# Side-chain substitutions in a minibinder against a plasmid maintenance antidote protein

The target is a plasmid maintenance system antidote protein from Bacillota, possibly a single domain of it, and the binder is a 93-residue minibinder. All structures and binding outcomes here are computed; none is measured.

Target sequence: MKNDISDFGKEIKIRLIQLNMTQRALAKKIGVSENYLTDIVNGRRSGIKYRAAITSVLYKENIEDRIRIV

Starting design: PSRAERRLNAMAEFLRRVLNKHGPVTVSAKPLNAEEFEFTITDKDGKTAVATLPINASADEVRLLGNQLKKIFFGIDDDDFEEEVRELARALQ

In silico complex, binder last:
Amino acid sequence: MKNDISDFGKEIKIRLIQLNMTQRALAKKIGVSENYLTDIVNGRRSGIKYRAAITSVLYKENIEDRIRIV
Amino acid sequence: PSRAERRLNAMAEFLRRVLNKHGPVTVSAKPLNAEEFEFTITDKDGKTAVATLPINASADEVRLLGNQLKKIFFGIDDDDFEEEVRELARALQ
Repeated sequence: MKNDISDFGKEIKIRLIQLNMTQRALAKKIGVSENYLTDIVNGRRSGIKYRAAITSVLYKENIEDRIRIV
Repeated sequence: PSRAERRLNAMAEFLRRVLNKHGPVTVSAKPLNAEEFEFTITDKDGKTAVATLPINASADEVRLLGNQLKKIFFGIDDDDFEEEVRELARALQ
């Protein structure tokens, strides 16, 4: 449980760097305060309620590029 | 079955389950190369999408693919798969 929360926070940090996106920008896109998102990133909150929204913002373009209509 | 085979089967079953809630689709799945799986999705009218995922894709990445395919085939933009995602995450370990 603790490792899962920490791993998600670490994933968020890494992906933000890859996208050149600020943590503030991510918080704005998912509709939470920056402080709330910081708690998720640092493992103080699970963020389970927002996991899908965070993942969508961070990976949407990659997933869209993986689909082609035949 | 190997770890890769387990993951392929779990991902394919997840996609079948979440998509078939909204209408009949066929999902076939196979290894594409050393790093990726390929999924072919066809609806009753013959509309076909081909998608790839890394063998090591997370359950969240598979969920995102499922959501995008649902939008493509059914125009639905919901994300009510929490139980299915938990089952998938266990199967992908």

The starting design lays its third strand alongside the end of the target chain. Binder T48, V50 and T52 form backbone hydrogen bonds with target V70, R68 and R66, respectively. Target R66 also meets binder P54 and forms a salt bridge with binder E36.

The binder's second helix covers the adjoining surface. Its L64 rests on target T55, S56, Y59 and I63, while its L65, Q68, L69 and I72 gather around target I67. Binder D60 forms a salt bridge with target R51.

Each candidate is made from the running best, initially this design, and compared with it.

## The paired strand and its surroundings

Against the running best, D to G at position 79 likely ties on predicted binding. This loop aspartate only grazes target A52, and glycine makes no stable contact, so there appears to be little to lose. Binder D60 also slips off target T55. The substitution is not kept.

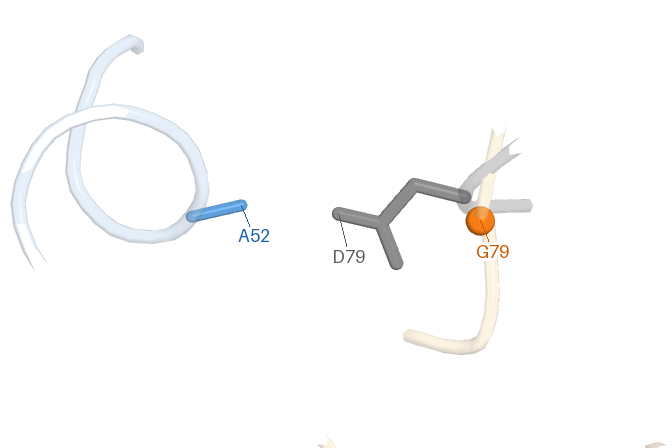
D to G at position 79 near target A52, with the old side chain gray, the new one orange and target residues blue. Throughout, dashed lines are the polar contacts of just the one model drawn; the discussion ignores those that don't recur across predictions.

The candidate with L to F at position 53 and E to A at position 84 is probably indistinguishable from the running best in modelled binding. Phenylalanine packs against target I63 and R66, which leucine only brushes, while position 84 has no steady contact either way. Losses elsewhere, including binder L65 against target I63, may offset the added packing. Neither change is retained.

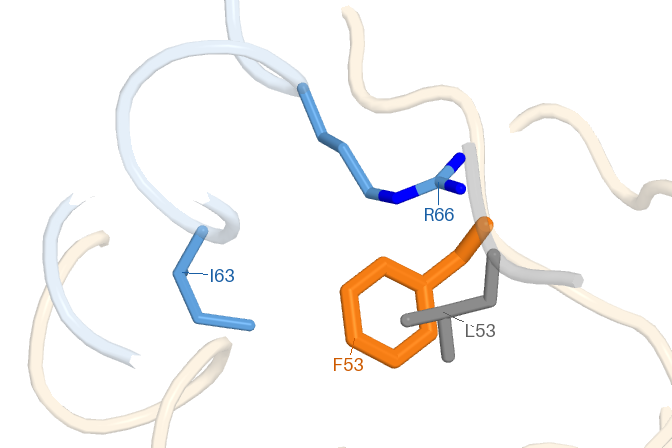
L to F at position 53, with target I63 and R66.

A to K at position 49 probably makes a worse binder, by prediction. The alanine lies at the margin of target I67, R68 and I69, and with lysine no reliable pose emerges. A long, positive side chain may fit poorly beside these isoleucines and the arginine. Alanine stays.

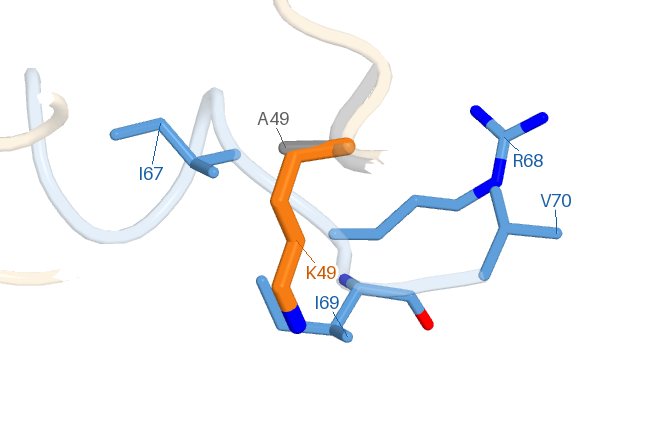
A to K at position 49, laid onto the earlier pose, with target I67, R68, I69 and V70.

The variant with T to A at position 52, R to Q at position 63 and I to T at position 72 loses predicted affinity. The original residues hydrogen-bond to target R66, contact target A52, and cover target I67 and I69, respectively. Removing a hydroxyl at 52 or nonpolar bulk at 72 could matter, but the variant's placement is uncertain and the effects cannot be separated. It is discarded.

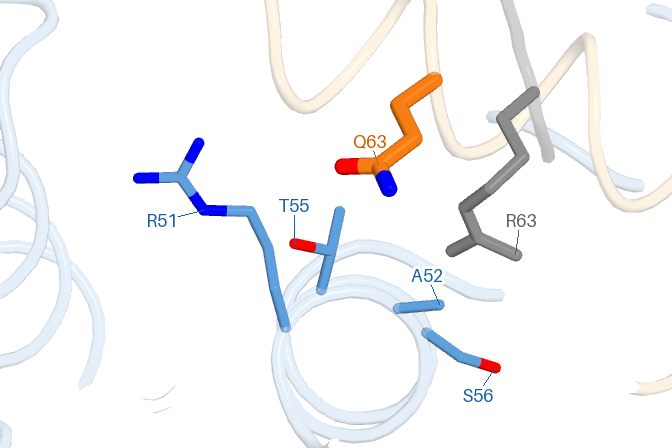
R to Q at position 63, with target R51, A52, T55 and S56.

## Charged contacts and the nonpolar face

Compared with the running best, E to D at position 36 likely ties on computed binding. The shorter acid on the binder's second strand keeps the salt bridge to target R66, suggesting some latitude in length. Binder Q68 loses contact with target I63. Glutamate remains.

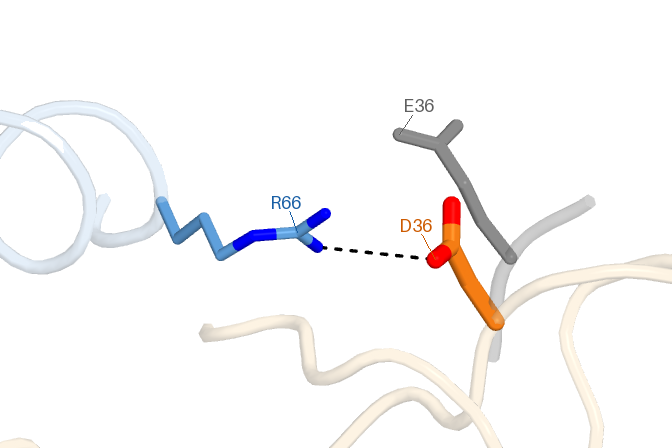
E to D at position 36, with target R66.

A candidate combining E to K at position 36 with L to K at position 69 is predicted to bind far more loosely than the running best. One lysine replaces the acidic partner of target R66, and the other replaces a leucine on target I67. No dependable pose results. Charge repulsion and the cost of burying a charge are both plausible causes, and the pair is rejected.

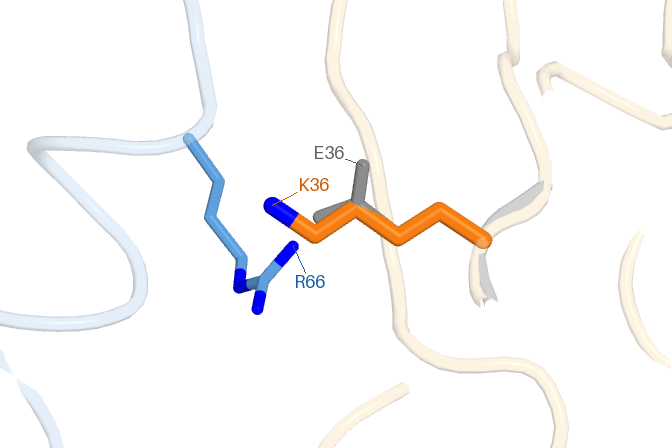
E to K at position 36, laid onto the earlier pose, with target R66.

L to R at position 64 is probably a neutral change for predicted binding. Arginine keeps the contact with target I63 but gives up those with T55, S56 and Y59. Binder D60 loses target R51 and T55, while binder T52 gains a backbone hydrogen bond to target R66. The contacts do not readily explain why so much loss is tolerated. Leucine is retained.

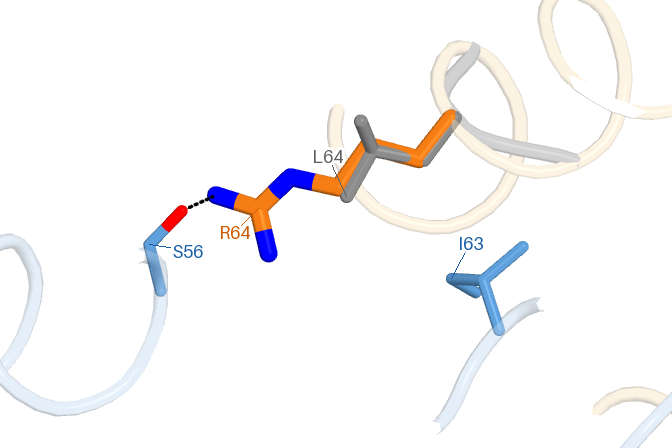
L to R at position 64, with the old binder laid onto the new pose, beside target S56 and I63.

The variant carrying A to Y at position 51, P to E at position 54 and L to M at position 65 loses modelled affinity. Binder A51 and L65 both pack against target I67, L65 also reaches target I63, and P54 lies against target R66. Tyrosine may crowd a space suited to alanine, but no trustworthy pose is available to show this or to distinguish the substitutions. None is kept.

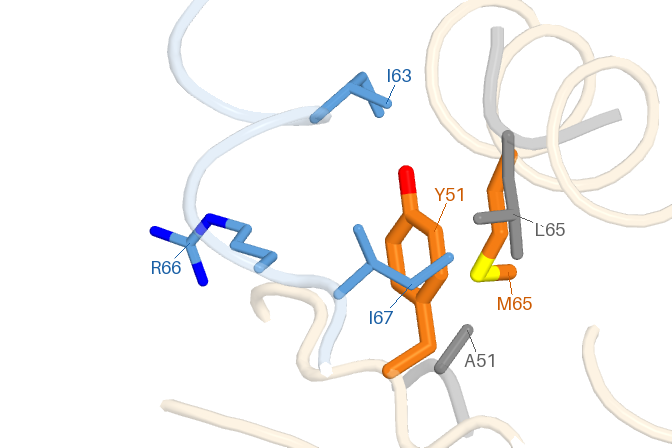
A to Y at position 51 and L to M at position 65, with target I63, R66 and I67.

Against the running best, E to T at position 36 with A to R at position 49 likely loses on predicted binding. Threonine cannot form the salt bridge to target R66, and arginine puts a long positive side chain near target I67, R68 and I69, as lysine did. The pose is unresolved, either change could be responsible, and both are dropped.

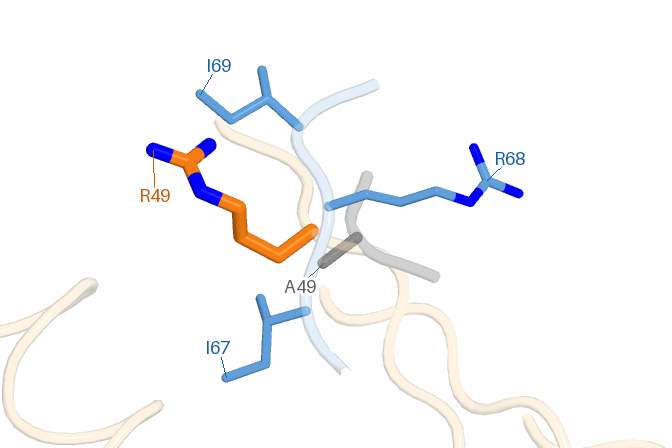
A to R at position 49, with target I67, R68 and I69.

## Around target I67 and I69

The candidate with A to L at position 51, I to L at position 72 and D to Q at position 79 is probably looser than the running best in computed binding. Binder A51 and I72 both meet target I67, and I72 also meets target I69; D79 is peripheral. The variant cannot be placed with confidence and is set aside. Both leucines preserve nonpolar character, so size or shape may be the difficulty.

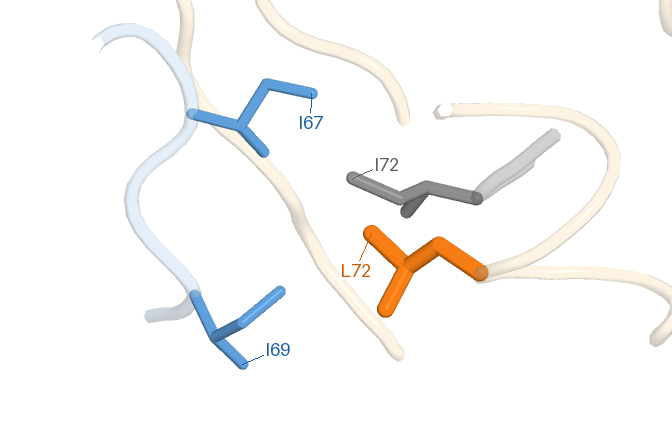
I to L at position 72, with target I67 and I69.

Q to A at position 68 with L to M at position 69 probably makes a better binder, according to the prediction. The glutamine lies against target I63, E64 and I67, whereas alanine only skims I67. Methionine maintains leucine's packing on target I67, and binder R63 leaves target A52. Added contact therefore does not explain the gain. Removing a polar group from a largely nonpolar patch may help, as may alanine's helix preference or methionine's flexibility. The pair enters the running best together.

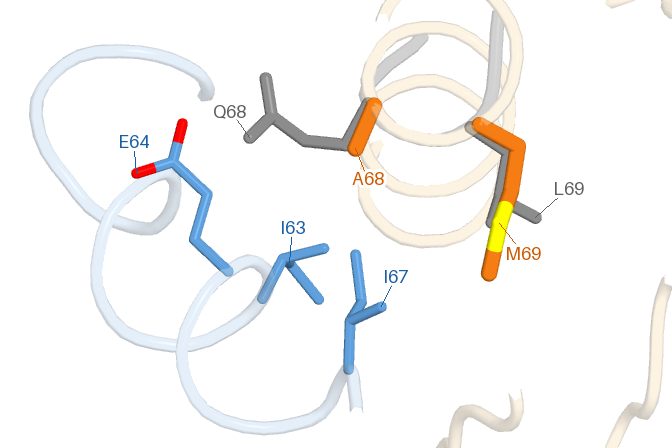
Q to A at position 68 and L to M at position 69, with target I63, E64 and I67.

The variant with A to H at position 49 and T to D at position 52 loses predicted affinity. Histidine packs against target I67 and I69, and aspartate adds a salt bridge to target R66 while preserving the backbone pairing. However, threonine's additional hydrogen bond disappears, and binder I72 loses target I69. The new contacts may simply displace more useful ones. Neither substitution is adopted.

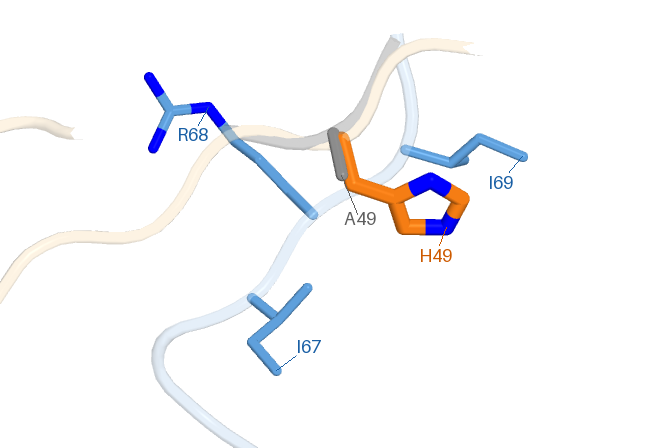
A to H at position 49, with target I67, R68 and I69.

## The helical contact and outlying positions

Against the running best, E to I at position 61 likely wins on predicted binding by a large margin. Glutamate makes only glancing contact with target Y59 and I63, whereas isoleucine packs against both and against target T55. The gain probably comes from replacing a charge, which is costly to strip of water, with a hydrocarbon side chain that fits this largely nonpolar surface. I61 is carried forward.

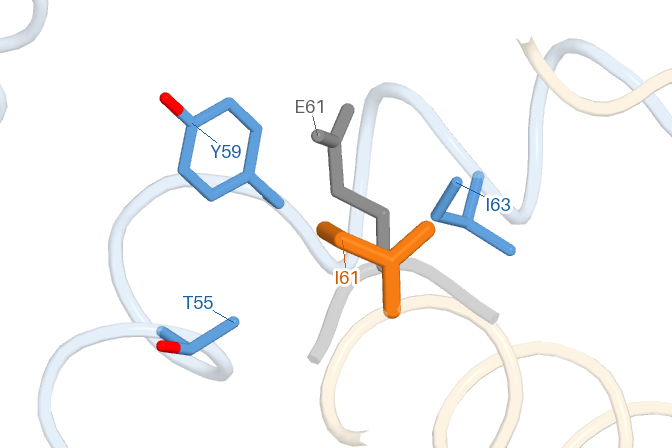
E to I at position 61, with target T55, Y59 and I63.

A candidate with V to S at position 50, L to A at position 53 and L to I at position 64 is expected to bind much more loosely than the running best. Binder V50 pairs with and packs against target R68, L53 borders target I63 and R66, and L64 spans the target helix. No credible pose is found. Serine and alanine remove nonpolar bulk and favor strands less, which may undermine the paired strand, though I64 could also contribute. The set is rejected.

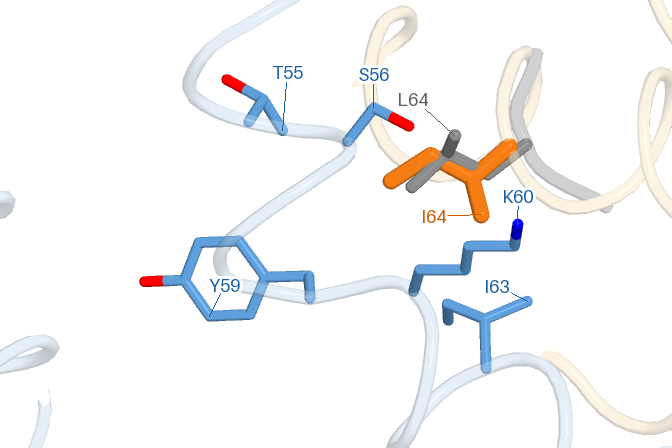
L to I at position 64, with target T55, S56, Y59, K60 and I63.

P to S at position 1, D to G at position 80 and F to D at position 81 together probably give a better binder in the calculation. None of these loop positions holds a steady target contact before or after, so the contacts offer no explanation. An indirect effect on the binder's conformation is possible. All are carried into the running best.

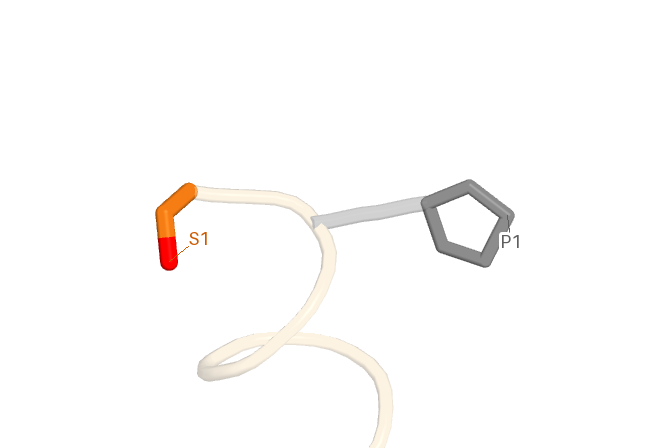
P to S at position 1, with the old binder laid onto the new pose and no target residue close enough to draw.

The variant with V to I at position 50, L to N at position 64 and L to F at position 65 loses a great deal of predicted affinity. The pose shifts. Binder I50 keeps its backbone bond to target R68 but loses the packing there. Binder N64 keeps target I63 and gains A52, but leaves T55, S56 and Y59. Binder F65 additionally reaches target R66, while binder A51 loses target I67. Since R64 shed the same helix contacts without a clear penalty, that loss alone is an insufficient explanation; the bulkier F65 may help displace the binder. The candidate is discarded.

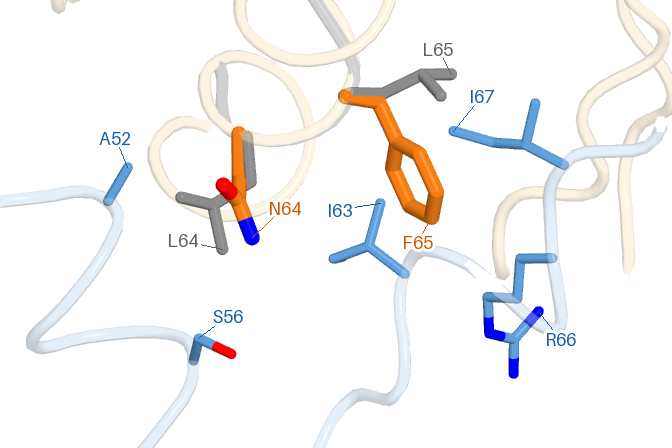
L to N at position 64 and L to F at position 65, with the old binder laid onto the new pose, beside target A52, S56, I63, R66 and I67.

## Side-chain size along the binder's strand and helix

Relative to the running best, G to V at position 66 likely ties on modelled binding. Although this position lies in the binder's contacting helix, neither residue engages the target steadily, which probably explains the tolerance. Glycine stays.

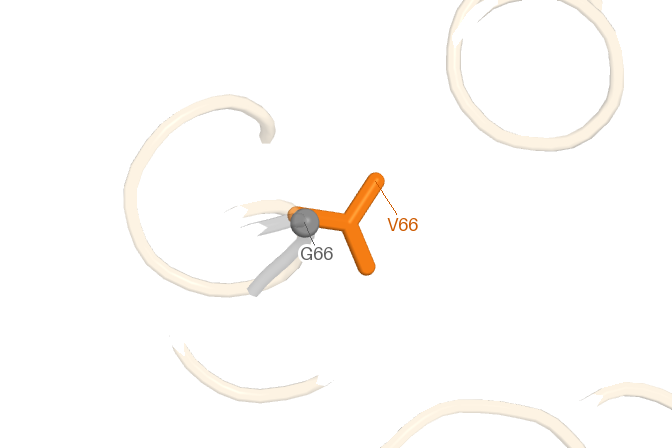
G to V at position 66, with no target residue close enough to draw.

The candidate with A to G at position 49, V to T at position 50 and M to T at position 69 is probably indistinguishable from the running best in predicted binding. Glycine remains marginal. Binder T50 keeps the backbone bond to target R68 without valine's packing on R68 and V70, and binder T69 only grazes target I67. Binder T52 also loses its backbone pairing with target R66, and binder I72 leaves target I69. The tie is hard to explain from this thinner interface, and the changes are not adopted.

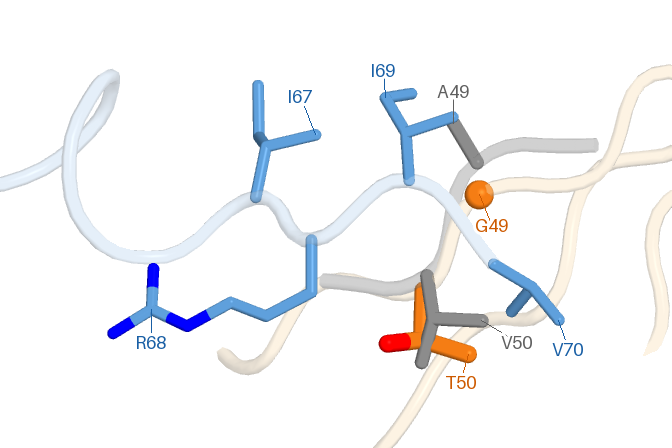
V to T at position 50 and A to G at position 49, with target I67, R68, I69 and V70.

I to F at position 61 probably makes a far worse binder, by prediction. Phenylalanine still meets target Y59 and I63, but exchanges target T55 for R66. Nonpolar character alone therefore seems insufficient: the large, flat ring apparently fits less well than compact, branched isoleucine. I61 remains.

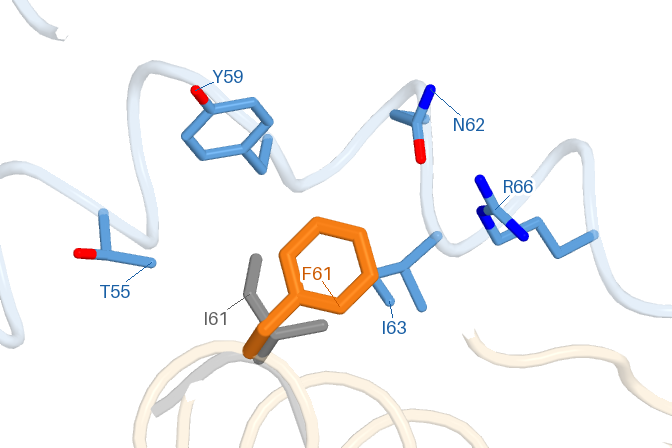
I to F at position 61, with target T55, Y59, N62, I63 and R66.

## What the target favors

The best design overall carries S1, I61, A68, M69, G80 and D81. It is predicted to bind far better than the starting design, with a confidently modelled interface.

Final design: SSRAERRLNAMAEFLRRVLNKHGPVTVSAKPLNAEEFEFTITDKDGKTAVATLPINASADIVRLLGNAMKKIFFGIDDDGDEEEVRELARALQ

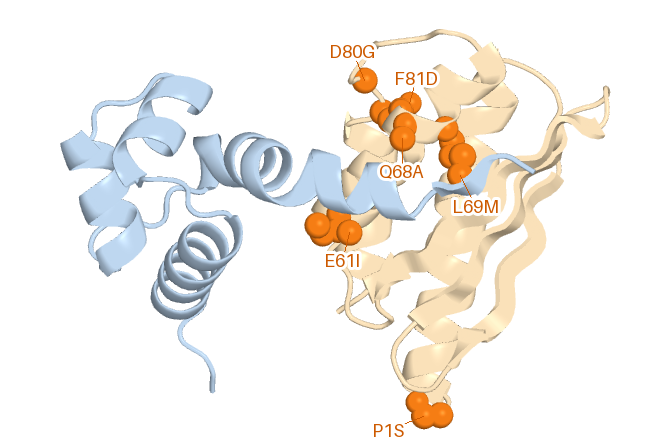
The final complex, with the target pale blue, the binder pale orange and the side chains that differ from the start as orange spheres.

The predictions favor a binder that pairs a strand with target R66, R68 and V70, here through T52, V50 and T48, and covers the neighboring nonpolar surface with a helix. The clearest preference is for isoleucine at binder position 61, against target T55, Y59 and I63; glutamate and phenylalanine both fare far worse.

Binder L64 and L65 extend this packing, although position 64 tolerates arginine. Around target I67, the favored arrangement is a small A51, nonpolar M69 and I72, and A68, whose benefit is seen only together with M69. An acid at binder position 36, either glutamate or aspartate, suits target R66, and position 49 is best kept small.

The predictions argue against lysine at binder position 49 and an aromatic ring at 61. With less certainty, because the evidence comes from combined substitutions, they also disfavor removing the acid at 36, enlarging 51, placing lysine at 69 or placing phenylalanine at 65. Fit appears to matter more than added contact, since several candidates gain contacts without gaining predicted affinity.